Biochemist: Let's open on the starting design and how it sits. The target is the inhibitor of vertebrate lysozyme from Methyloceanibacter superfactus, with this sequence: MLAGETPPEWVTTFGATLDGPPTPTIPVPLDGETYTLGFTCKANDCEANQLYVLFAPQARDAWGMLASPEGISWLGRPNKRIQDAITDALRK
The binder is a 65-residue minibinder that starts out as: MSARELADEIVREVADEYREVGGDPEARQRIFHEVLRLLIDRGPDDERLSEAYAEAIAALRRMAQ

The two are predicted to dock like this:
Amino acid sequence: MLAGETPPEWVTTFGATLDGPPTPTIPVPLDGETYTLGFTCKANDCEANQLYVLFAPQARDAWGMLASPEGISWLGRPNKRIQDAITDALRK
Amino acid sequence: MSARELADEIVREVADEYREVGGDPEARQRIFHEVLRLLIDRGPDDERLSEAYAEAIAALRRMAQ
């Protein structure tokens, strides 16, 4: 769950619908635990707005990498280790 | 290599496939995903990755018009 400041609306809406893994996900081993990398995109503009979300076990935390026409944006303030976990999982 | 040069290289690699899939949104999404993967594989820093992705997507979207 994103905490602190108000997140963008579509990120908040996506978070509310993530009670379980929706579609194919990629396991990401990190620090002896298994994190989960999920994918979603913006309705009616999926080609241009793709979001990759890394979930900690039991959804304790989540971080996003937004790929959009403006470039790559990080959601949830992931540190470098979390950022690298996402990009490394996408390399395969 | 600059972000623009990197983007141009990636666009050249996927342009024929992108044209062939036409307006199929799922096929185009897969190609945009491939662009991201190819860029990550080249290993640019975060700023260059972001700029190259934006440039490549813009170029592909212009081709679709």
């Amino acid at each position: 769950m994103l905490a602190g400041e108000t997140p963008p609306e579509w990120v908040t809406t996506f978070g509310a619908t993530l009670d379980g893994p929706p579609t194919p996900t990629i396991p990401v081993p990190l620090d002896g635990e298994t994190y989960t990398l999920g994918f979603t995109c913006k309705a009616n503009d999926c080609e241009a707005n793709q979001l990759y979300v890394l979930f900690a076990p039991q959804a304790r935390d989540a971080w996003g990498m937004l790929a959009s026409p403006e470039g790559i944006s990080w959601l949830g303030r992931p540190n470098k280790r979390i950022q690298d976990a996402i990009t490394d999982a996408l390399r395969k | 290599m600059s972000a623009r040069e990197l983007a141009d290289e990636i666009v050249r690699e996927v342009a024929d496939e992108y044209r062939e899939v036409g307006g199929d949104p799922e096929a185009r999404q897969r190609i945009f995903h491939e662009v991201l993967r190819l860029l990550i594989d080249r290993g640019p820093d975060d700023e260059r990755l972001s700029e190259a992705y934006a440039e490549a997507i813009a170029a592909l979207r212009r081709m679709a018009q």
How do the two meet?

Structural biologist: First, a caution: every structure and outcome we discuss is a computed prediction, and nothing here was measured. In the model, the binder's second and third helices do the work. On helix 2, Arg28, Gln29 and Phe32 lie against the target's Glu47, and Gln29 also reaches the target's Gln50. Next along, His33 hydrogen-bonds to Tyr52, Leu36 covers Tyr52 and Met65, Arg37 rests on Arg91, and Ile40 sits over Thr87, Leu90 and Arg91. On helix 3, Asp46 pairs with Lys80, Ser50 hydrogen-bonds to the backbone of Ile72, and Tyr53 lies over Ala67, Gly71 and Ile72.

Biochemist: True or false: Gln29 to Leu together with His33 to Gln would cost the binder some of its binding to the target.

Structural biologist: True, by a large predicted margin, so the starting design remains the current lead. Gln29 was touching Glu47 and Gln50, and His33 was bonded to Tyr52; the new pair gives no pose the model trusts. Leucine gives up polarity beside Glu47 and Gln50, which may contribute, but the two edits can't be separated here.

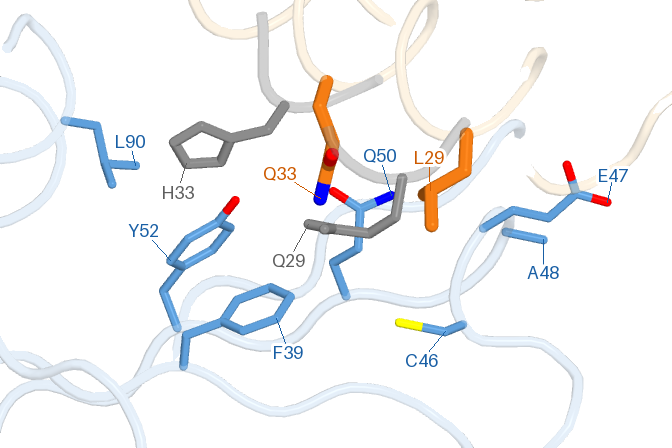
Close-up of Gln29 to Leu and His33 to Gln, with the old side chains in gray, the new ones in orange and target residues including Glu47, Gln50 and Tyr52 in blue. Here and below, any dashes link polar atoms that lie close in one sampled model; a bond that most other predictions lack is treated as absent in the text.

Biochemist: Characterise the effect on binding of Gln29 to His with Gly43 to Ala, the latter in a loop.

Structural biologist: Neutral: predicted binding is essentially unaltered, and the lead stays put. His29 keeps Glu47 and Gln50 and adds Phe39 and Cys46. Residue 43 has no steady contact in either form. Elsewhere, Asp41 now pairs with the target's Arg91 and Tyr53 reaches Ser68, yet these extras bring no predicted gain, and the contacts don't say why.

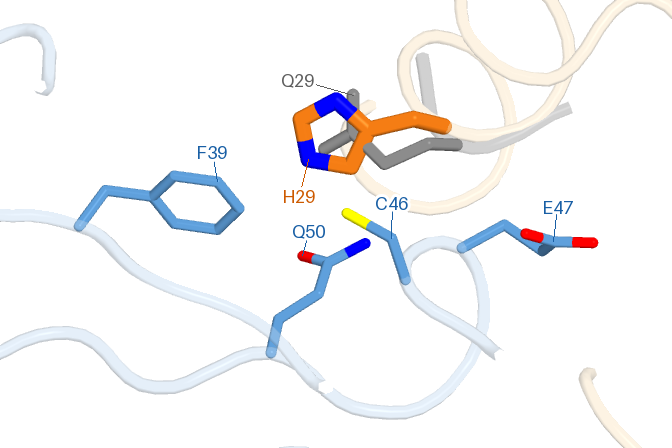
Close-up of Gln29 to His, near the target's Phe39, Cys46, Glu47 and Gln50.

Biochemist: Would Leu36 to Ala plus Arg37 to Glu tighten or loosen the grip on the target?

Structural biologist: Loosen it, and badly, according to the prediction; the lead is unchanged. Leu36 covered Tyr52 and Met65, while Arg37 lay on Arg91. With both replaced, the model can't settle on a binding arrangement. Alanine is probably too small to replace leucine's nonpolar cover, though the double edit leaves the blame shared.

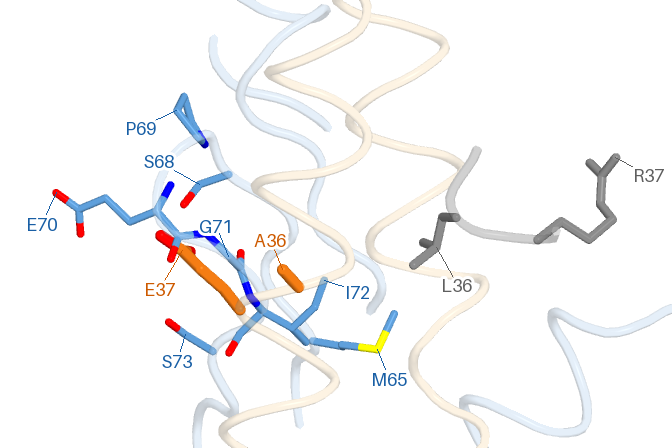
Close-up of Leu36 to Ala and Arg37 to Glu laid onto the earlier design's pose, near target residues including Met65 and Ile72.

Biochemist: True or false: Arg28 to Gln with Leu49 to Phe would cost the binder some of its binding.

Structural biologist: True; a large loss is predicted, and the design is dropped. Arg28 sat against Glu47, and Leu49 only grazed Ile72. Neither contact survives with any confidence. Glutamine lacks the positive charge that suits Glu47, a likely part of the trouble, but Phe49 came along too.

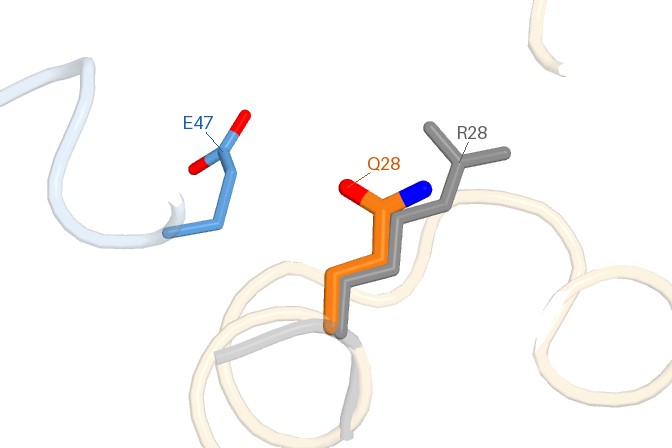
Close-up of Arg28 to Gln, near the target's Glu47.

Biochemist: Characterise the effect of Gln29 to Glu with Leu36 to Ile.

Structural biologist: Unfavourable: predicted binding suffers heavily, and the lead holds. Gln29 had touched Glu47 and Gln50, and Leu36 had covered Tyr52 and Met65; the variant has no dependable pose. Glu29 would bring a negative charge towards Glu47, which plausibly hurts. Whether isoleucine alone would be tolerated at 36 remains open.

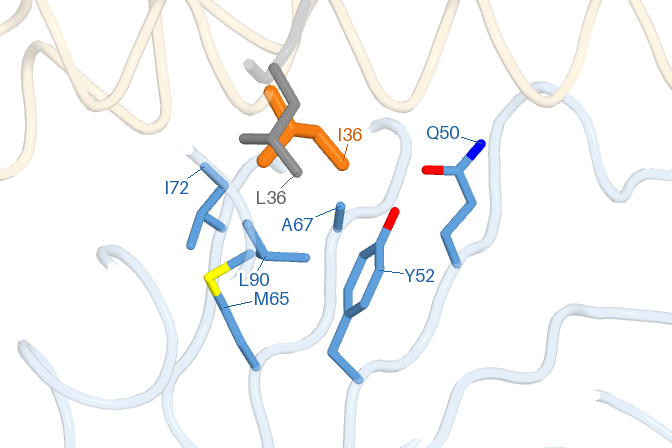
Close-up of Leu36 to Ile, near target residues including Tyr52 and Met65.

Biochemist: Would Phe32 to Val and His33 to Gln, neighbours on helix 2, tighten or loosen the grip?

Structural biologist: Tighten it: binding is predicted to improve, and this design becomes the current lead. Val32 still rests on Glu47, and Gln33 keeps the hydrogen bond to Tyr52. Tyr18, on helix 1, now meets Glu47, and Tyr53 reaches Ser68. Valine may simply put less nonpolar bulk beside a charged residue, but the gain belongs to the pair.

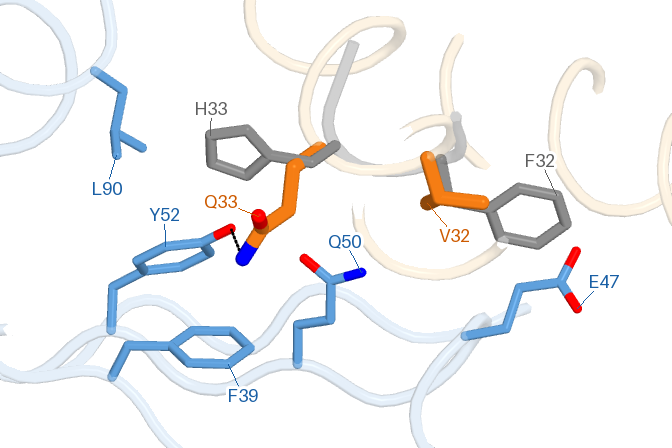
Close-up of Phe32 to Val and His33 to Gln, near target residues including Glu47 and Tyr52.

Biochemist: True or false: on that lead, Pro25 to Ser with Gln29 to Leu would cost some binding.

Structural biologist: True, with a large predicted loss; the lead stands. Pro25 had no steady contact, while Gln29 in this lead lies against Phe39 and Cys46. The variant can't be placed reliably. Leucine should suit those two neighbours, so the contacts don't explain the failure.

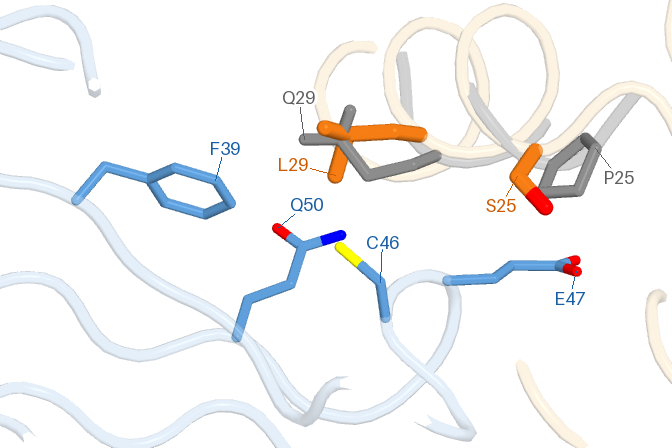
Close-up of Pro25 to Ser and Gln29 to Leu laid onto the earlier design's pose, near the target's Phe39, Cys46, Glu47 and Gln50.

Biochemist: Characterise the effect of Arg37 to Glu with Asp41 to Glu.

Structural biologist: Unfavourable, with predicted binding falling sharply, so nothing is carried forward. Arg37 lies on Leu90 and Arg91 with the like charge of Lys92 close by; Asp41 just brushes Arg91. The model finds no credible pose for the variant. On charge alone, glutamate should welcome Arg91 and Lys92, so the contacts leave this loss unexplained.

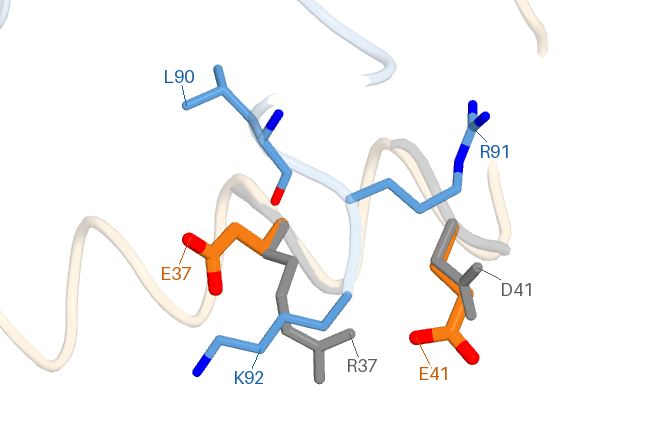
Close-up of Arg37 to Glu and Asp41 to Glu laid onto the earlier design's pose, near the target's Leu90, Arg91 and Lys92.

Biochemist: Would Gln33 to Leu plus Arg37 to Gln tighten or loosen the grip?

Structural biologist: Neither, likely; the prediction is about level, and the lead is kept. Leu33 loses the hydrogen bond to Tyr52 and has only faint contact with Tyr52 and Gln50. Gln37, however, hydrogen-bonds to the backbone of Leu90 and rests on Lys92. A polar contact lost at one position and gained at the other may roughly cancel.

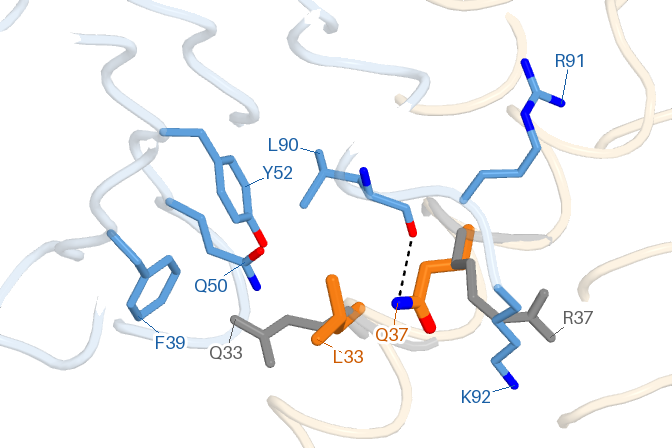
Close-up of Gln33 to Leu and Arg37 to Gln, near target residues including Tyr52, Leu90 and Lys92.

Biochemist: True or false: Gln29 to Val with Ile40 to Asp would cost some binding.

Structural biologist: True; the predicted loss is large, and the lead is untouched. Gln29 touched Phe39 and Cys46. Ile40 covered Thr87, Leu90 and Arg91, and its backbone hydrogen-bonded to Arg91. None of this is reliably modelled afterwards. Aspartate swaps a nonpolar side chain for a charged one beside Leu90, a probable contributor, though Val29 isn't cleared.

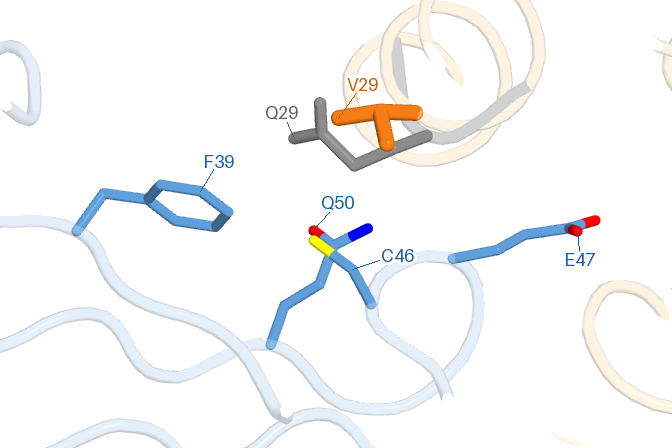
Close-up of Gln29 to Val laid onto the earlier design's pose, near the target's Phe39, Cys46, Glu47 and Gln50.

Biochemist: Characterise the effect of turning two arginines aromatic: Arg28 to Phe with Arg37 to Phe.

Structural biologist: Unfavourable: a steep drop in binding is predicted, and the lead remains. Arg28 was against Glu47, and Arg37 against Leu90 and Arg91. The variant's placement can't be trusted. As with glutamine at 28, the positive charge facing Glu47 is gone, which may matter, but Phe37 could share the fault.

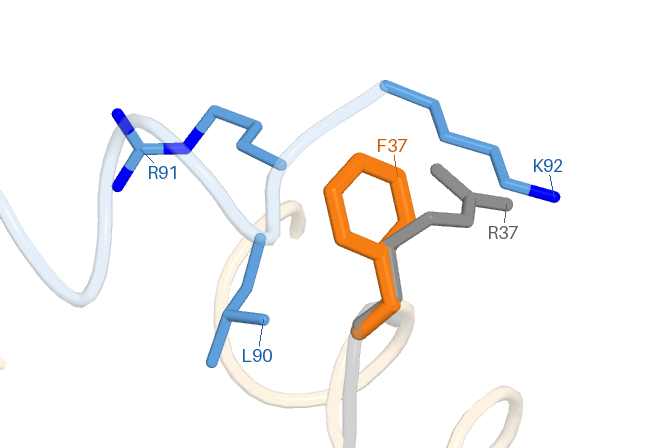
Close-up of Arg37 to Phe laid onto the earlier design's pose, near the target's Leu90, Arg91 and Lys92.

Biochemist: Would Ile40 to Gly and Tyr53 to Val tighten or loosen the grip?

Structural biologist: Loosen it, by a wide predicted margin; the design is set aside. Ile40 covered Thr87, Leu90 and Arg91, and Tyr53 covered Ala67, Ser68, Gly71 and Ile72. No convincing pose remains. Both edits shrink a side chain that covers the target, which probably leaves too little contact, and neither can be blamed alone.

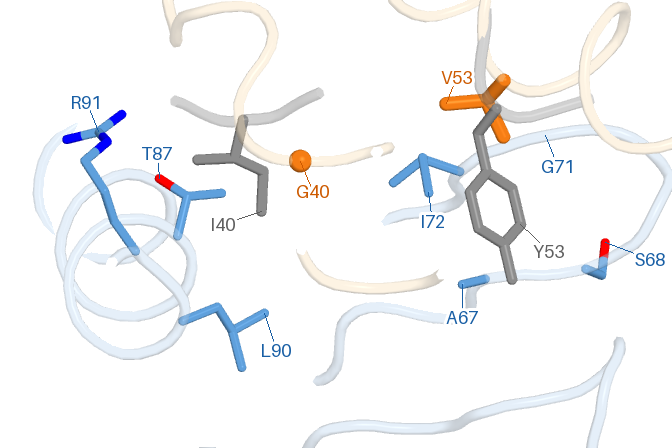
Close-up of Ile40 to Gly and Tyr53 to Val laid onto the earlier design's pose, near target residues including Ile72, Leu90 and Arg91.

Biochemist: True or false: Gln29 to Leu, this time with Glu55 to Leu on helix 3, would cost some binding.

Structural biologist: False; it is predicted to gain binding, and it becomes the current lead. Leu29 keeps Phe39 and Cys46 and adds Gln50. Residue 55 has no steady contact before or after, and Tyr53 lets go of Ser68. A nonpolar side chain plausibly suits Phe39 and Cys46. Still, Leu29 failed in two earlier combinations, so its value seems to depend on context, and Leu55 may share the credit.

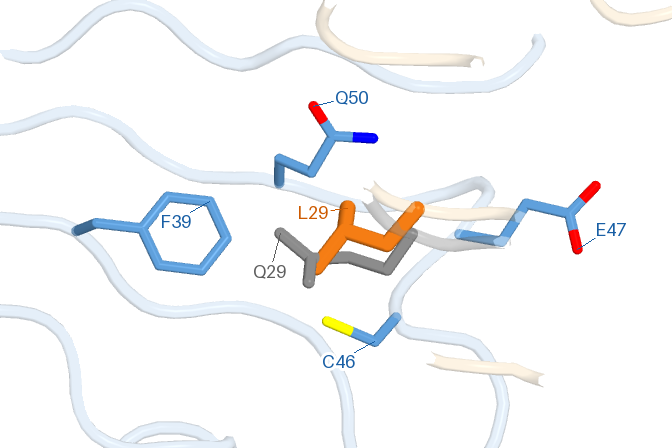
Close-up of Gln29 to Leu, near the target's Phe39, Cys46, Glu47 and Gln50.

Biochemist: Characterise the effect of Val32 to Tyr with Leu49 to Gln.

Structural biologist: Unfavourable: binding is predicted to collapse, and the lead stays. Val32 rested on Glu47, and Leu49 had slight contact with Ile72. The model loses confidence in the whole arrangement. The starting design carried a similarly large phenylalanine at 32, so bulk there isn't a full explanation, and the contacts offer no better one.

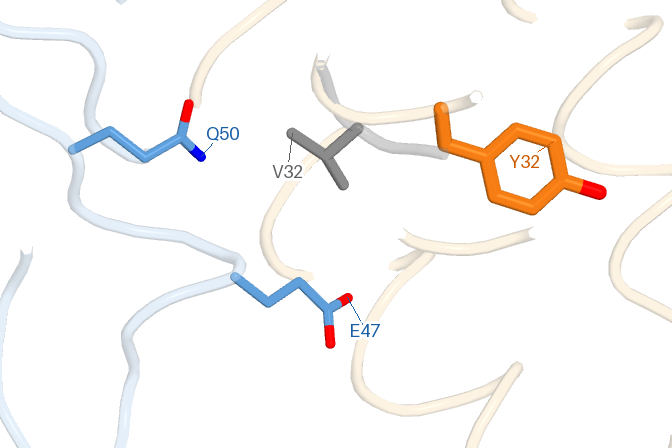
Close-up of Val32 to Tyr laid onto the earlier design's pose, near the target's Glu47 and Gln50.

Biochemist: Would Leu36 to Phe plus Asp46 to Ser tighten or loosen the grip?

Structural biologist: Loosen it greatly, the prediction says, so the lead is retained. Leu36 covers Tyr52 and Met65; Asp46 has only light contact with Trp74, Lys80 and Gln83. The variant yields no dependable pose. Phenylalanine may be too large for leucine's place, but Ser46 is untested by itself.

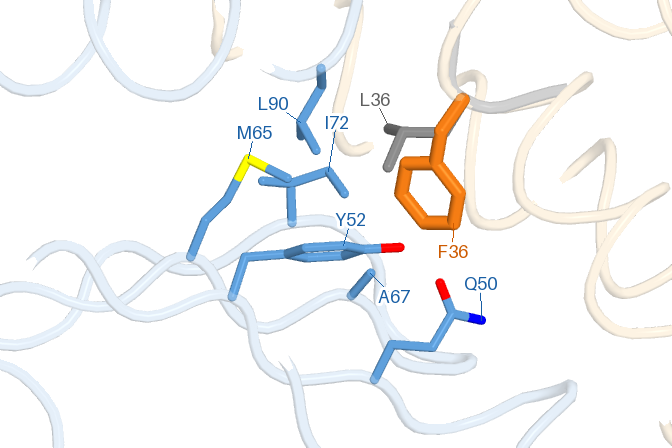
Close-up of Leu36 to Phe laid onto the earlier design's pose, near target residues including Tyr52 and Met65.

Biochemist: True or false: Asp46 to Ser with Leu38 to Arg would cost some binding.

Structural biologist: False; predicted binding improves, and this design takes over as the current lead. Ser46 hydrogen-bonds to Trp74, where aspartate made only light contact. Residue 38 has no steady contact in either form, and Ala54 loses its touch on Glu70. The new polar contact may help, though Arg38 can't be excluded as a contributor.

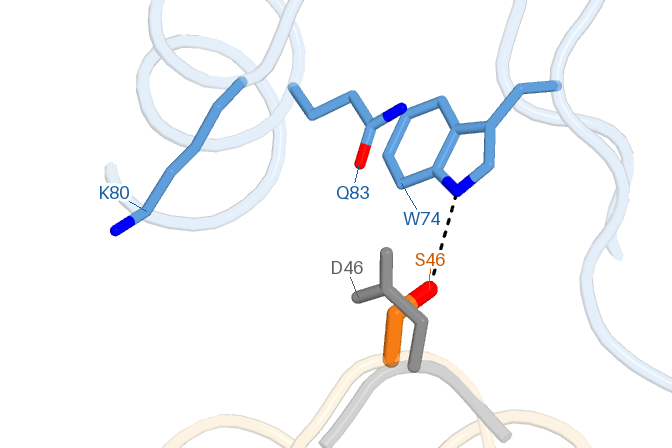
Close-up of Asp46 to Ser, near the target's Trp74, Lys80 and Gln83.

Biochemist: Characterise the effect of Glu17 to Phe, on helix 1, with Leu55 back to Glu.

Structural biologist: Unfavourable, and severely so in the prediction; the lead is unchanged. Neither position had a steady target contact, yet the variant has no trustworthy pose, so the contacts don't explain it. Earlier leads carried Glu55, which casts some suspicion on Phe17, without proof.

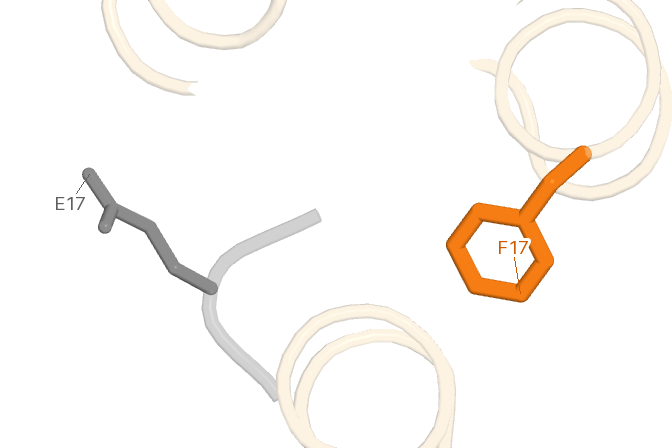
Close-up of Glu17 to Phe laid onto the earlier design's pose, with no target residue close enough to be drawn.

Biochemist: Would Tyr18 to Asp with Ile57 to Phe tighten or loosen the grip?

Structural biologist: Loosen it, with a large predicted loss, and the lead survives. Tyr18 both hydrogen-bonds to Glu47 and lies against it, while Ile57 just grazes Pro69. The model can't place the variant with confidence. Asp18 would set a negative charge near Glu47, a likely source of repulsion, though Phe57 may also contribute.

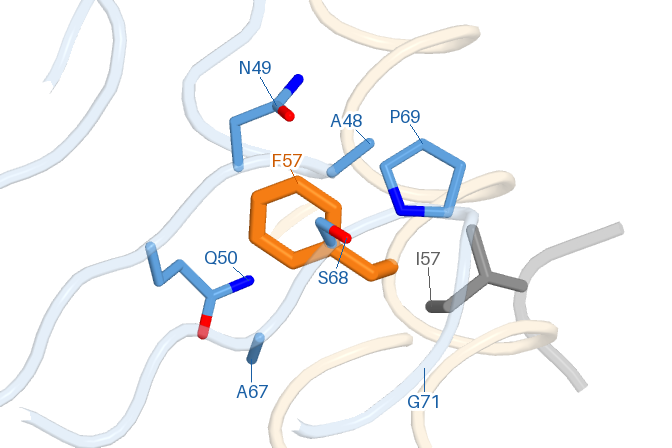
Close-up of Ile57 to Phe laid onto the earlier design's pose, near target residues including Pro69 and Gly71.

Biochemist: So which design finishes best, and what separates it from the start?

Structural biologist: The design with Ser46 and Arg38 does. It differs from the start by Gln29 to Leu, Phe32 to Val, His33 to Gln, Leu38 to Arg, Asp46 to Ser and Glu55 to Leu. It is predicted to bind far better than the start, with a confidently modelled interface, though real binding is unknown. Its sequence is: MSARELADEIVREVADEYREVGGDPEARLRIVQEVLRRLIDRGPDSERLSEAYALAIAALRRMAQ

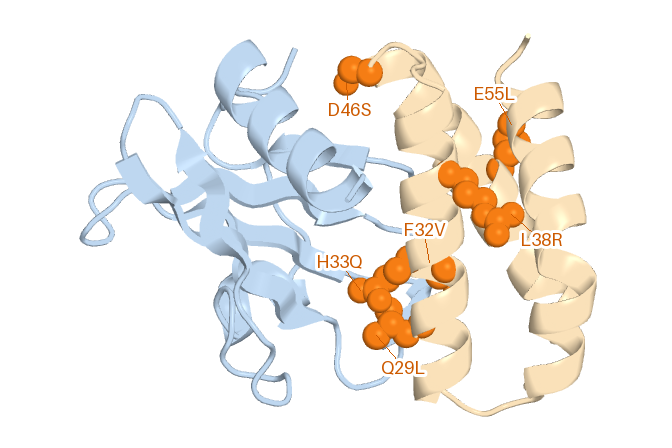
The whole final complex, with the target in pale blue, the binder in pale orange and the side chains that differ from the start as orange spheres.

Biochemist: What, then, does this target want from a binder?

Structural biologist: Around the target's Glu47, the predictions favor Arg28 and Tyr18, with a small nonpolar Val32 between helix turns. Avoid placing acids there. Both replacements of Arg28 failed, though always alongside another edit. At 29, leucine suits Phe39, Cys46 and Gln50 in the final design, but not in every background.

Biochemist: And the middle and far end of helix 2?

Structural biologist: Keep a hydrogen-bonding side chain at 33 for Tyr52; glutamine serves, and leucine was tolerated only alongside Gln37. Keep Leu36 over Tyr52 and Met65, since alanine, isoleucine and phenylalanine all came with large losses. Ile40 should stay nonpolar and sizeable over Thr87 and Leu90; aspartate and glycine both failed in pairs. At 37, arginine or glutamine looks acceptable, while glutamate and phenylalanine appeared only in failures.

Biochemist: Helix 3?

Structural biologist: The predictions favor a small polar Ser46 for Trp74, Ser50 for the backbone of Ile72, and an aromatic Tyr53 over Ala67, Gly71 and Ile72. In the final design Arg61 also pairs with the target's Asp45 and rests on Pro69. Positions 50 and 61 were never varied, so their importance is inferred from contacts alone. Leave Leu49 as it is: phenylalanine and glutamine there both accompanied losses. And be wary of edits away from the interface, because Phe17 shows that a residue without contacts can still coincide with a large predicted loss.